The target is Mediator of RNA polymerase II transcription subunit 9, from Steinernema carpocapsae.

Target sequence: MNQDLTNCDRQLEQIRSSVLALLQAFEKGTGAEVKIRLRNVDAVFTEIRKRGAQMKDLENSEEHQHEKIESLKRRIEKKDAFLDLLNKS

Starting nanobody, numbered sequentially along its chain: QVQLVETGGGLVQAGGSLRLSCAASGSTFNIVEMGWFRQAPGKEREFVATIRLSDGKTYYADSVKGRFTISRDNGKNMVYLQMHSLKPEDTAIYYCAALDIYGLSSNSPFDYWGQGTQVTVSS

Predicted starting complex, target first:
């Protein structure tokens, strides 16, 4: 099982667990307990969205870096060829 | 696994001030919320304050609003509770707690807990 699938399963389980705890607090808890549980659900969702956005940005950055590396390789090849001509002269 | 260690507790006269510190160590990358709870002898554990590590937003129990301030350093491994205008009713063991994004505990609002630090406010 790859890392992304395992993380998705963990995220889904945490969401389920935090929502169940919130529902239990509505049923049997105090008002303060409800507020804390609601704040916890919000914190988990917010961080999951943030990490999802960061992963997408990282994937885009890897493609850009690869293109940049290939461009630099071509520049190096051209400079090496020019230097070879200078040495033969 | 995360370890939480509280420091800064002690004996103080009513009206005085204390600053509690909580150091988090271990696998802290997944910690999204940290806070303080307290427990006086013979009473249930009571919420005090929390802070969201991503944006610094705080939430306080009504009994401490205006007297206590929760904060964190920019490194995100330290959380503080600044206590002012202390009352004998604030006497308790103060616990640091942390919420893991992947925590599965439903019996407690937070996943990791420190050993606690004693705060005693004399009249």
């Amino acid at each position: 099982m790859n890392q992304d699938l395992t993380n998705c399963d963990r995220q889904l389980e945490q969401i389920r667990s935090s929502v169940l705890a919130l529902l239990q607090a509505f049923e049997k808890g105090t008002g303060a307990e409800v507020k804390i549980r609601l704040r916890n659900v919000d914190a988990v969702f917010t961080e999951i969205r943030k990490r999802g956005a960061q992963m997408k940005d990282l994937e885009n950055s890897e493609e850009h870096q690869h293109e940049k590396i290939e461009s630099l390789k071509r520049r190096i090849e051209k400079k090496d060829a020019f230097l070879d001509l200078l040495n033969k002269s | 696994q995360v370890q939480l260690v509280e420091t800064g507790g002690g004996l103080v006269q009513a009206g005085g001030s204390l600053r509690l510190s909580c150091a988090a160590s271990g696998s802290t990358f997944n910690i999204v919320e940290m806070g303080w709870f307290r427990q006086a002898p013979g009473k249930e554990r009571e919420f005090v304050a929390t802070i969201r590590l991503s944006d610094g937003k705080t939430y306080y129990a009504d009994s401490v609003k205006g007297r206590f301030t929760i904060s964190r350093d920019n490194g995100k491994n330290m959380v503080y509770l600044q206590m002012h205008s202390l009352k004998p009713e604030d006497t308790a063991i103060y616990y640091c707690a942390a919420l893991d994004i992947y925590g599965l505990s439903s019996n407690s609002p937070f996943d990791y807990w420190g050993q606690g630090t004693q705060v005693t406010v004399s009249s």

All structures and binding outcomes here are computed estimates, and none has been measured.

True or false: Ser105→Asp/Ser108→Pro would boost the binder's affinity for the target? False; predicted affinity goes down. In the binder's CDR3 loop, Ser105 grazes target Ser17 and the backbone of Ser108 hydrogen-bonds to target Arg37. Proline lacks an amide hydrogen and restricts the backbone, which may disturb that bond, but the variant has no reliable pose to check.

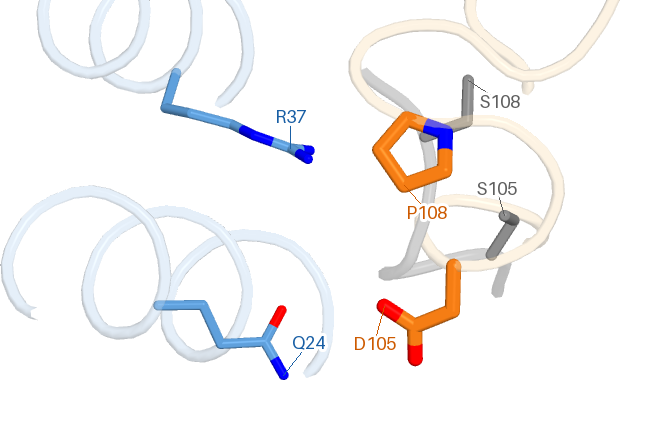
Ser105→Asp/Ser108→Pro near target Gln24 and Arg37, with old side chains gray, new ones orange and target residues blue. Here and below, any dashes link polar atoms that lie close in one sampled model; some don't hold up in repeat predictions, and the text doesn't count them.

Is Phe29→Tyr/Ser54→Arg harmful or helpful? Harmful, the prediction suggests. Phe29 in CDR1 rests against target Arg51, while Ser54 in CDR2 brushes target Glu47 and Lys50. Arginine could be too long there or be repelled by the lysine, though the variant cannot be placed with confidence.

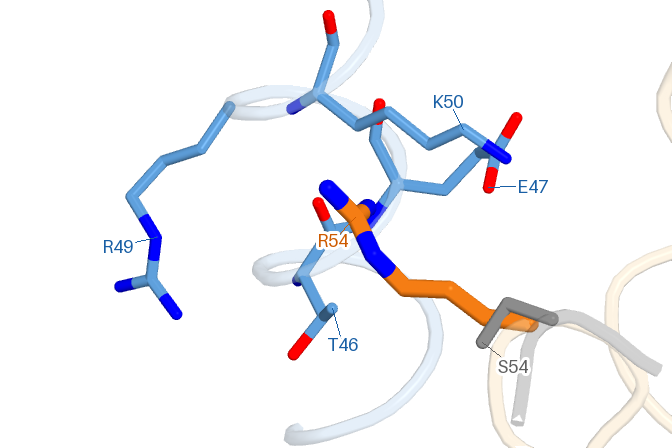
Ser54→Arg laid onto the earlier pose, beside target Glu47 and Lys50.

How would you characterise the outcome of Arg52→Ser/Ile101→Leu? Improved binding, as modelled. Arg52 in CDR2 forms a salt bridge with target Asp42 but also sits near the like charge of target Arg39, which serine only skims. In CDR3, Leu101 gives up isoleucine's backbone bond to target Gln14, keeps the packing on target Glu47 and Ile48, and reaches target Arg51. Binder Val32 and Glu33 now meet target Ala43, and binder Ser54 hydrogen-bonds to target Glu47. Removing a bulky, repelled side chain may let the loops settle closer. Both swaps carry forward.

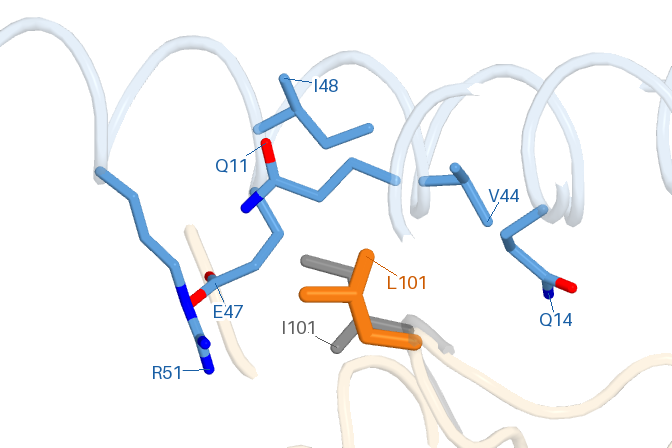
Ile101→Leu among target Gln14, Glu47, Ile48 and Arg51.

Would you expect Val32→Trp/Glu33→Asp/Ser54→Asp to destabilise the complex? Yes, it is likely much less stable than with the best design so far. Binder Val32 and Glu33 lie against target Ala43, where tryptophan may not fit. Asp54 would also bring a negative charge to serine's hydrogen-bond partner, target Glu47. No dependable pose emerges.

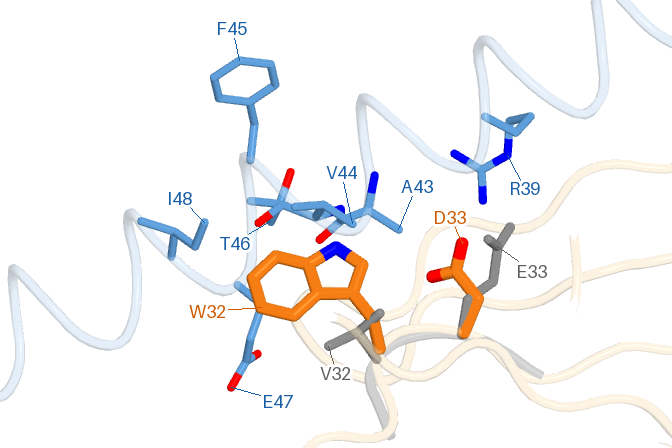
Val32→Trp/Glu33→Asp laid onto the earlier pose, near target Arg39, Ala43 and Glu47.

Verdict on Leu101→Ser/Leu104→Arg/Phe110→Gln? Strongly detrimental, by the prediction. Binder Leu101 packs against target Glu47, Ile48 and Arg51, Leu104 against target Glu13, and Phe110 lightly against target Ile36 and Asn40. Making all three polar probably strips CDR3 of useful nonpolar surface, and the variant's placement is uncertain.

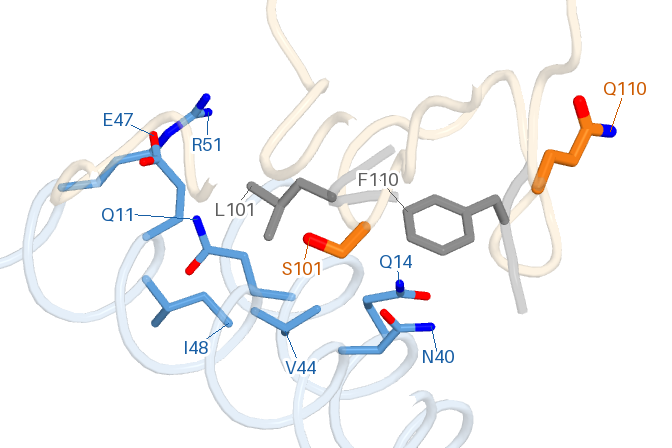
Leu101→Ser/Phe110→Gln laid onto the earlier pose, near target Asn40, Glu47 and Ile48.

Is the Glu33→Tyr/Tyr102→Lys/Pro109→Met variant a gain or a loss, in your view? Seemingly a large loss in predicted binding. Binder Glu33 touches target Ala43, Tyr102 lies on target Arg10 and hydrogen-bonds to target Gln11, and Pro109 sits on target Ile36 and Arg37. Lysine would put a positive charge beside Arg10, and methionine could loosen the loop, but there is no trustworthy pose to tell.

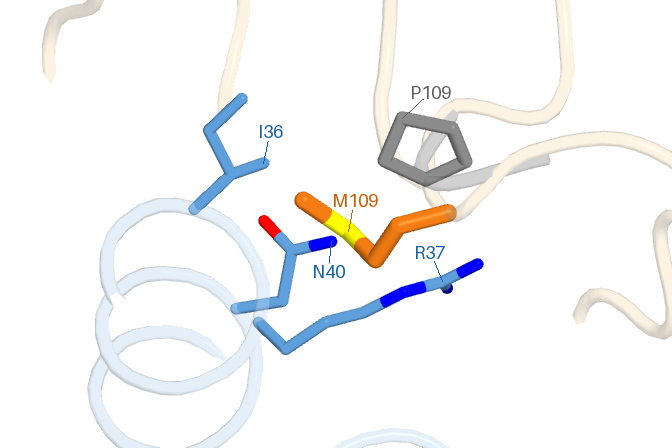
Pro109→Met laid onto the earlier pose, beside target Ile36, Arg37 and Asn40.

True or false: Ser54→Asn/Gly103→Thr would raise affinity? False; computed affinity falls sharply. Binder Ser54 fits against target Thr46 and bonds to target Glu47 and Lys50, while the backbone of Gly103 bonds to target Gln14. Either larger residue might upset these bonds, though the pose is too uncertain to say which.

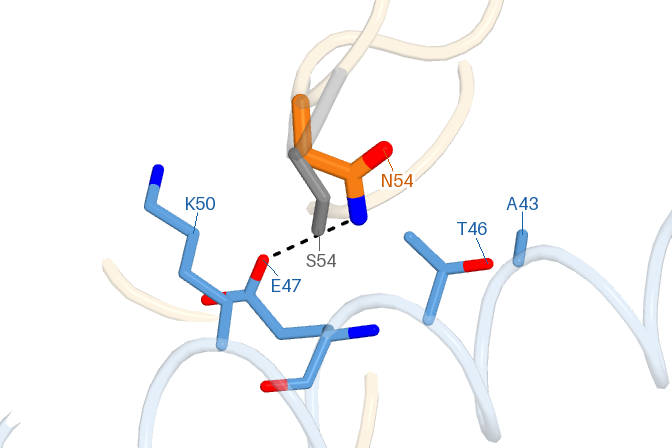
Ser54→Asn near target Thr46, Glu47 and Lys50.

Is Tyr59→Lys/Tyr102→Asp harmful or helpful? Very harmful, according to the model. Tyr59 in CDR2 lies along target Lys35 and Arg39, where lysine would face like charges. Asp102 might seem a match for target Arg10, yet it lacks the ring that packs there. No convincing pose results.

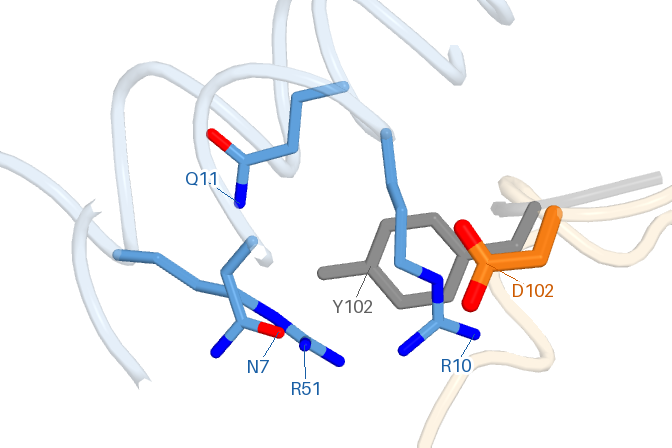
Tyr102→Asp laid onto the earlier pose, near target Arg10 and Gln11.

How would you characterise Val32→Ile/Glu33→Gln? Improved binding is predicted. In CDR1, Ile32 keeps valine's contacts with target Ala43 and Glu47 and adds target Val44, while Gln33 holds on to Ala43 without a charge. The extra methyl group plausibly fills a small nonpolar gap, although the swaps are not tested apart. Both are kept, even though binder Tyr59 stops packing on target Lys35, and binder Pro109 on target Arg37.

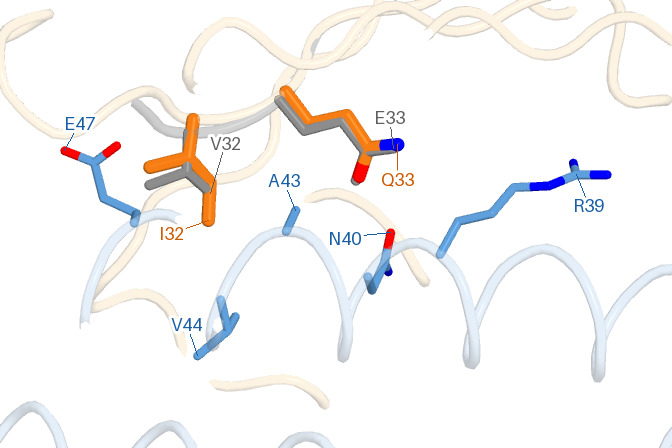
Val32→Ile/Glu33→Gln beside target Ala43, Val44 and Glu47.

Would you expect Leu101→Glu/Tyr102→Lys/Ser106→Thr to destabilise the complex? Yes, the model points to severe destabilisation. Binder Leu101 nestles among target Val44, Glu47, Ile48 and Arg51, and Ser106 makes a backbone bond to target Arg37. The new contacts are unresolved, but Glu101 would approach target Glu47 and Lys102 target Arg10, both likely repulsive pairings.

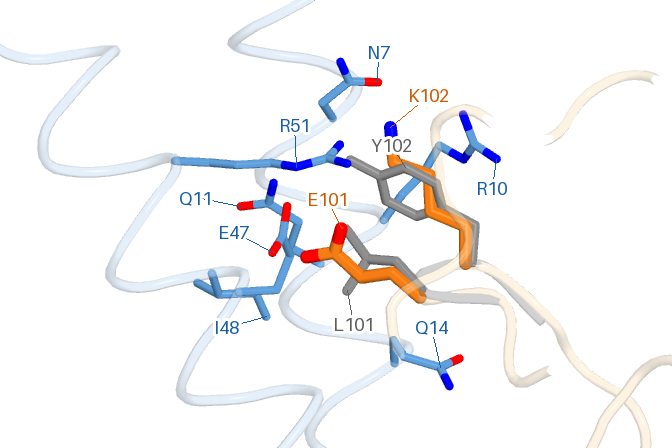
Leu101→Glu/Tyr102→Lys laid onto the earlier pose, near target Arg10, Glu47 and Ile48.

Verdict on Ile32→Phe/Tyr102→Ser? Highly detrimental, as computed. Binder Phe32 touches the same target residues as isoleucine, but Ser102 abandons target Arg10 and Gln11 and merely grazes target Gln14. Binder Leu101 gains Gln14 and loses target Ile48, and binder Gly103 loses its bond to Gln14. The missing tyrosine is a likely cause, though Phe32 may contribute.

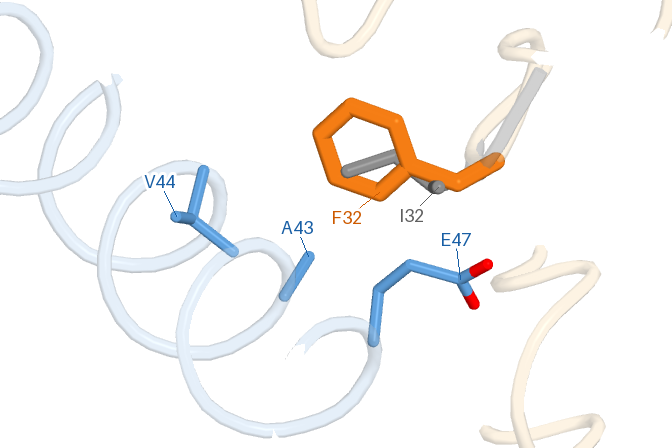
Ile32→Phe against target Ala43, Val44 and Glu47.

Would you call Ser54→Trp/Leu101→Phe a gain or a loss? Seemingly a heavy loss in modelled binding. Tryptophan removes the binder hydroxyl that bonds to target Glu47, and phenylalanine puts a rigid ring where leucine fits against target Val44 and Ile48. With no reliable pose, crowding is only a guess.

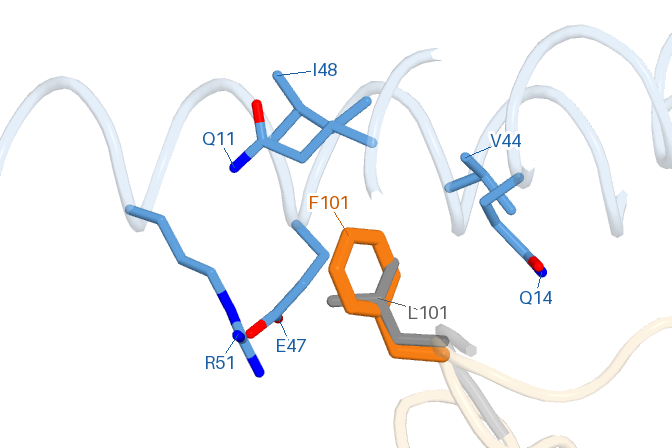
Leu101→Phe among target Val44, Glu47, Ile48 and Arg51.

True or false: Lys57→Arg/Asn107→Thr would boost affinity? False; predicted affinity stays about level. Arg57 in CDR2 turns a faint contact with target Asp42 into a salt bridge, and binder Asp55 no longer sits close to that like charge. In CDR3, Thr107 loses asparagine's backbone bond to target Arg37. The effects may cancel or simply be small, and neither swap is kept.

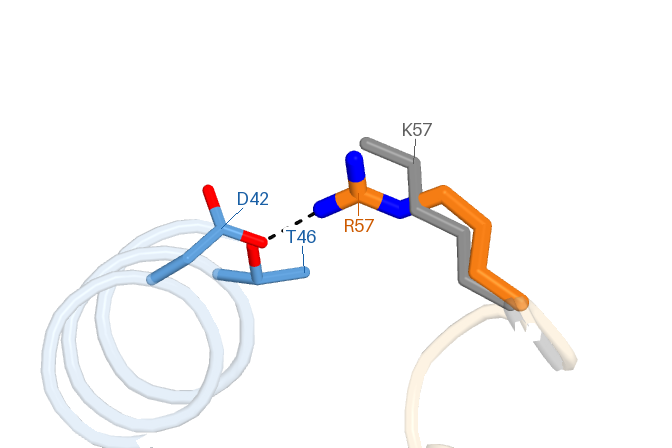
Lys57→Arg near target Asp42 and Thr46.

Is Asn30→Leu/Tyr102→Phe/Ser105→Arg harmful or helpful? Apparently very harmful, in the prediction. Binder Leu30 loses asparagine's hydrogen bond to target Arg51. Phe102 keeps the ring packing and adds contact with target Gln14, but drops the hydrogen bond to target Gln11. Arg105 trades a backbone bond to target Ser17 for a salt bridge with target Glu13. The lost bonds may outweigh the additions, though the contacts do not fully explain so large a drop.

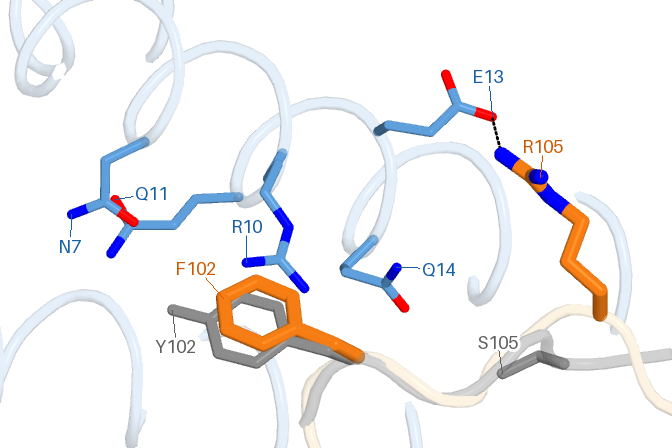
Tyr102→Phe/Ser105→Arg near target Arg10, Gln11, Glu13 and Gln14, with the old binder laid onto the new pose.

How would you characterise Gln33→Ser/Pro109→Glu? Impaired binding, as predicted. Binder Ser33 no longer reaches target Ala43. Glu109 retains proline's contacts with target Ile36 and Asn40 but comes near the target's own Glu33, which probably repels it. Binder Ser106 also loses its backbone bond to target Arg37.

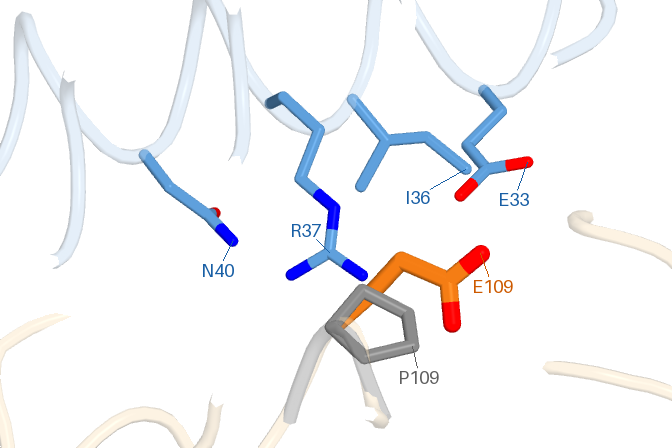
Pro109→Glu beside target Glu33, Ile36, Arg37 and Asn40.

Would you expect Phe29→Glu/Pro109→Lys to destabilise the complex? Yes, the computed complex is far less stable. Binder Glu29 keeps the backbone bond to target Arg51 but loses the ring's packing and gains no salt bridge. Lys109 shifts from target Ile36 to Arg37. Binder Phe37 also leaves target Ile36, and binder Gly103 loses its bond to target Gln14. Since neither charge succeeds at 109, proline's shape may be what matters.

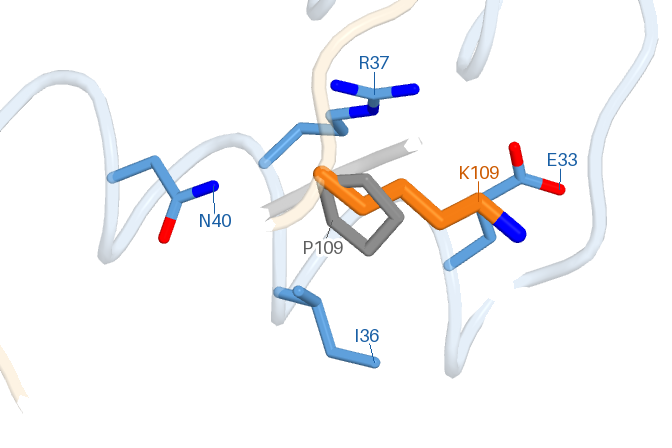
Pro109→Lys beside target Glu33, Ile36, Arg37 and Asn40.

Verdict on Gly103→Leu/Ser106→Leu/Asn107→Ser? Beneficial, the model suggests. Binder Leu106 keeps its backbone bond to target Arg37 and adds packing on target Leu20 and Ala21. Leu103 makes no lasting contact, giving up glycine's bond to target Gln14, and Ser107 only skims Arg37. Binder Leu101 leaves target Glu47, Ile48 and Arg51, but it and Leu104 now lie on Gln14, and Tyr102 hydrogen-bonds to target Arg10. Covering the nonpolar patch is a plausible source of the gain, though no swap is isolated. All three carry forward.

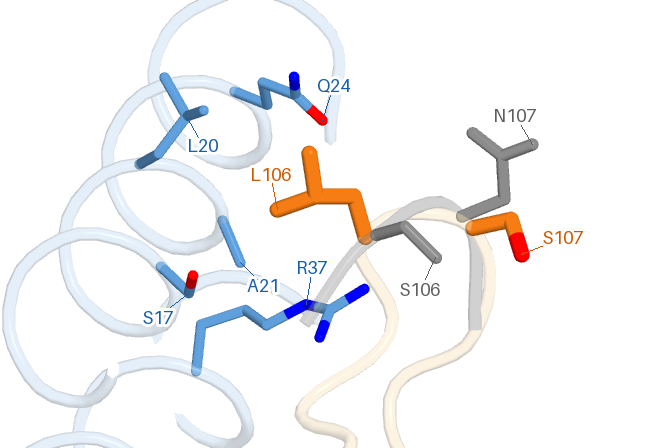
Ser106→Leu/Asn107→Ser near target Leu20, Ala21 and Arg37.

Is Tyr59→Arg/Leu101→Asp a gain or a loss, in your view? Seemingly a major loss in predicted binding. Arginine would replace a binder ring on target Arg39 with a like charge, and aspartate would bury a charge where leucine covers target Gln14 and Val44. Both could be costly, and the variant finds no credible pose.

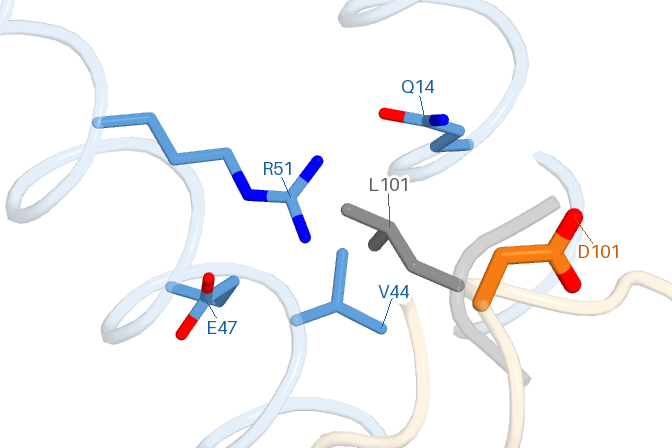
Leu101→Asp laid onto the earlier pose, near target Gln14 and Val44.

The best design overall carries Val32→Ile/Glu33→Gln/Arg52→Ser/Ile101→Leu/Gly103→Leu/Ser106→Leu/Asn107→Ser. It is predicted to bind far better than the starting nanobody, with moderate confidence in its interface.

Final sequence: QVQLVETGGGLVQAGGSLRLSCAASGSTFNIIQMGWFRQAPGKEREFVATISLSDGKTYYADSVKGRFTISRDNGKNMVYLQMHSLKPEDTAIYYCAALDLYLLSLSSPFDYWGQGTQVTVSS

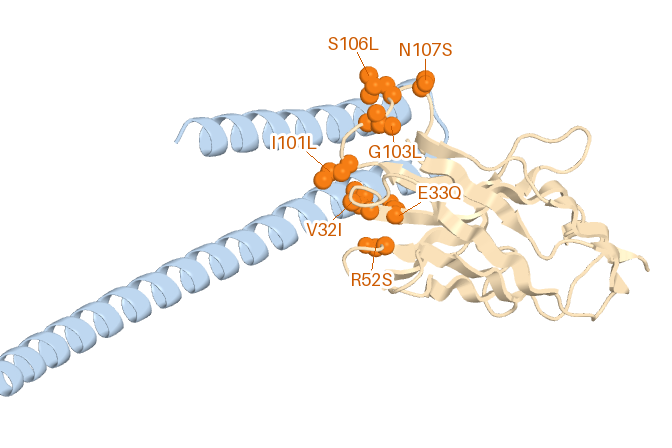
The whole final complex, with the target pale blue, the binder pale orange and side chains that differ from the start as orange spheres.

So what does this target want from a binder? The predictions favor medium-sized aliphatic side chains on its helices: binder Ile32 on target Ala43 and Val44, Leu101 and Leu104 on target Gln14 and Val44, and Leu106 on target Leu20 and Ala21. They favor rings against its arginines, with binder Phe29 on Arg51, Tyr59 and the framework's Phe47 on Arg39, and Tyr102 on Arg10. On the polar side, they favor small serines at binder positions 52 and 54, glutamine at 33, and Asn30 bonded to target Arg51. They also favor keeping Pro109 and the CDR3 backbone bonds to target Arg37 and Asn40.

Variants fare poorly in the predictions when they put aromatic rings at binder positions 32 or 101, polar or charged groups at 101, anything larger than serine at 54, or positive charges at 59 or 102. Trading packing or hydrogen bonds for a salt bridge brings no predicted gain either. Because every trial changes several residues together, these preferences remain inferences about individual positions.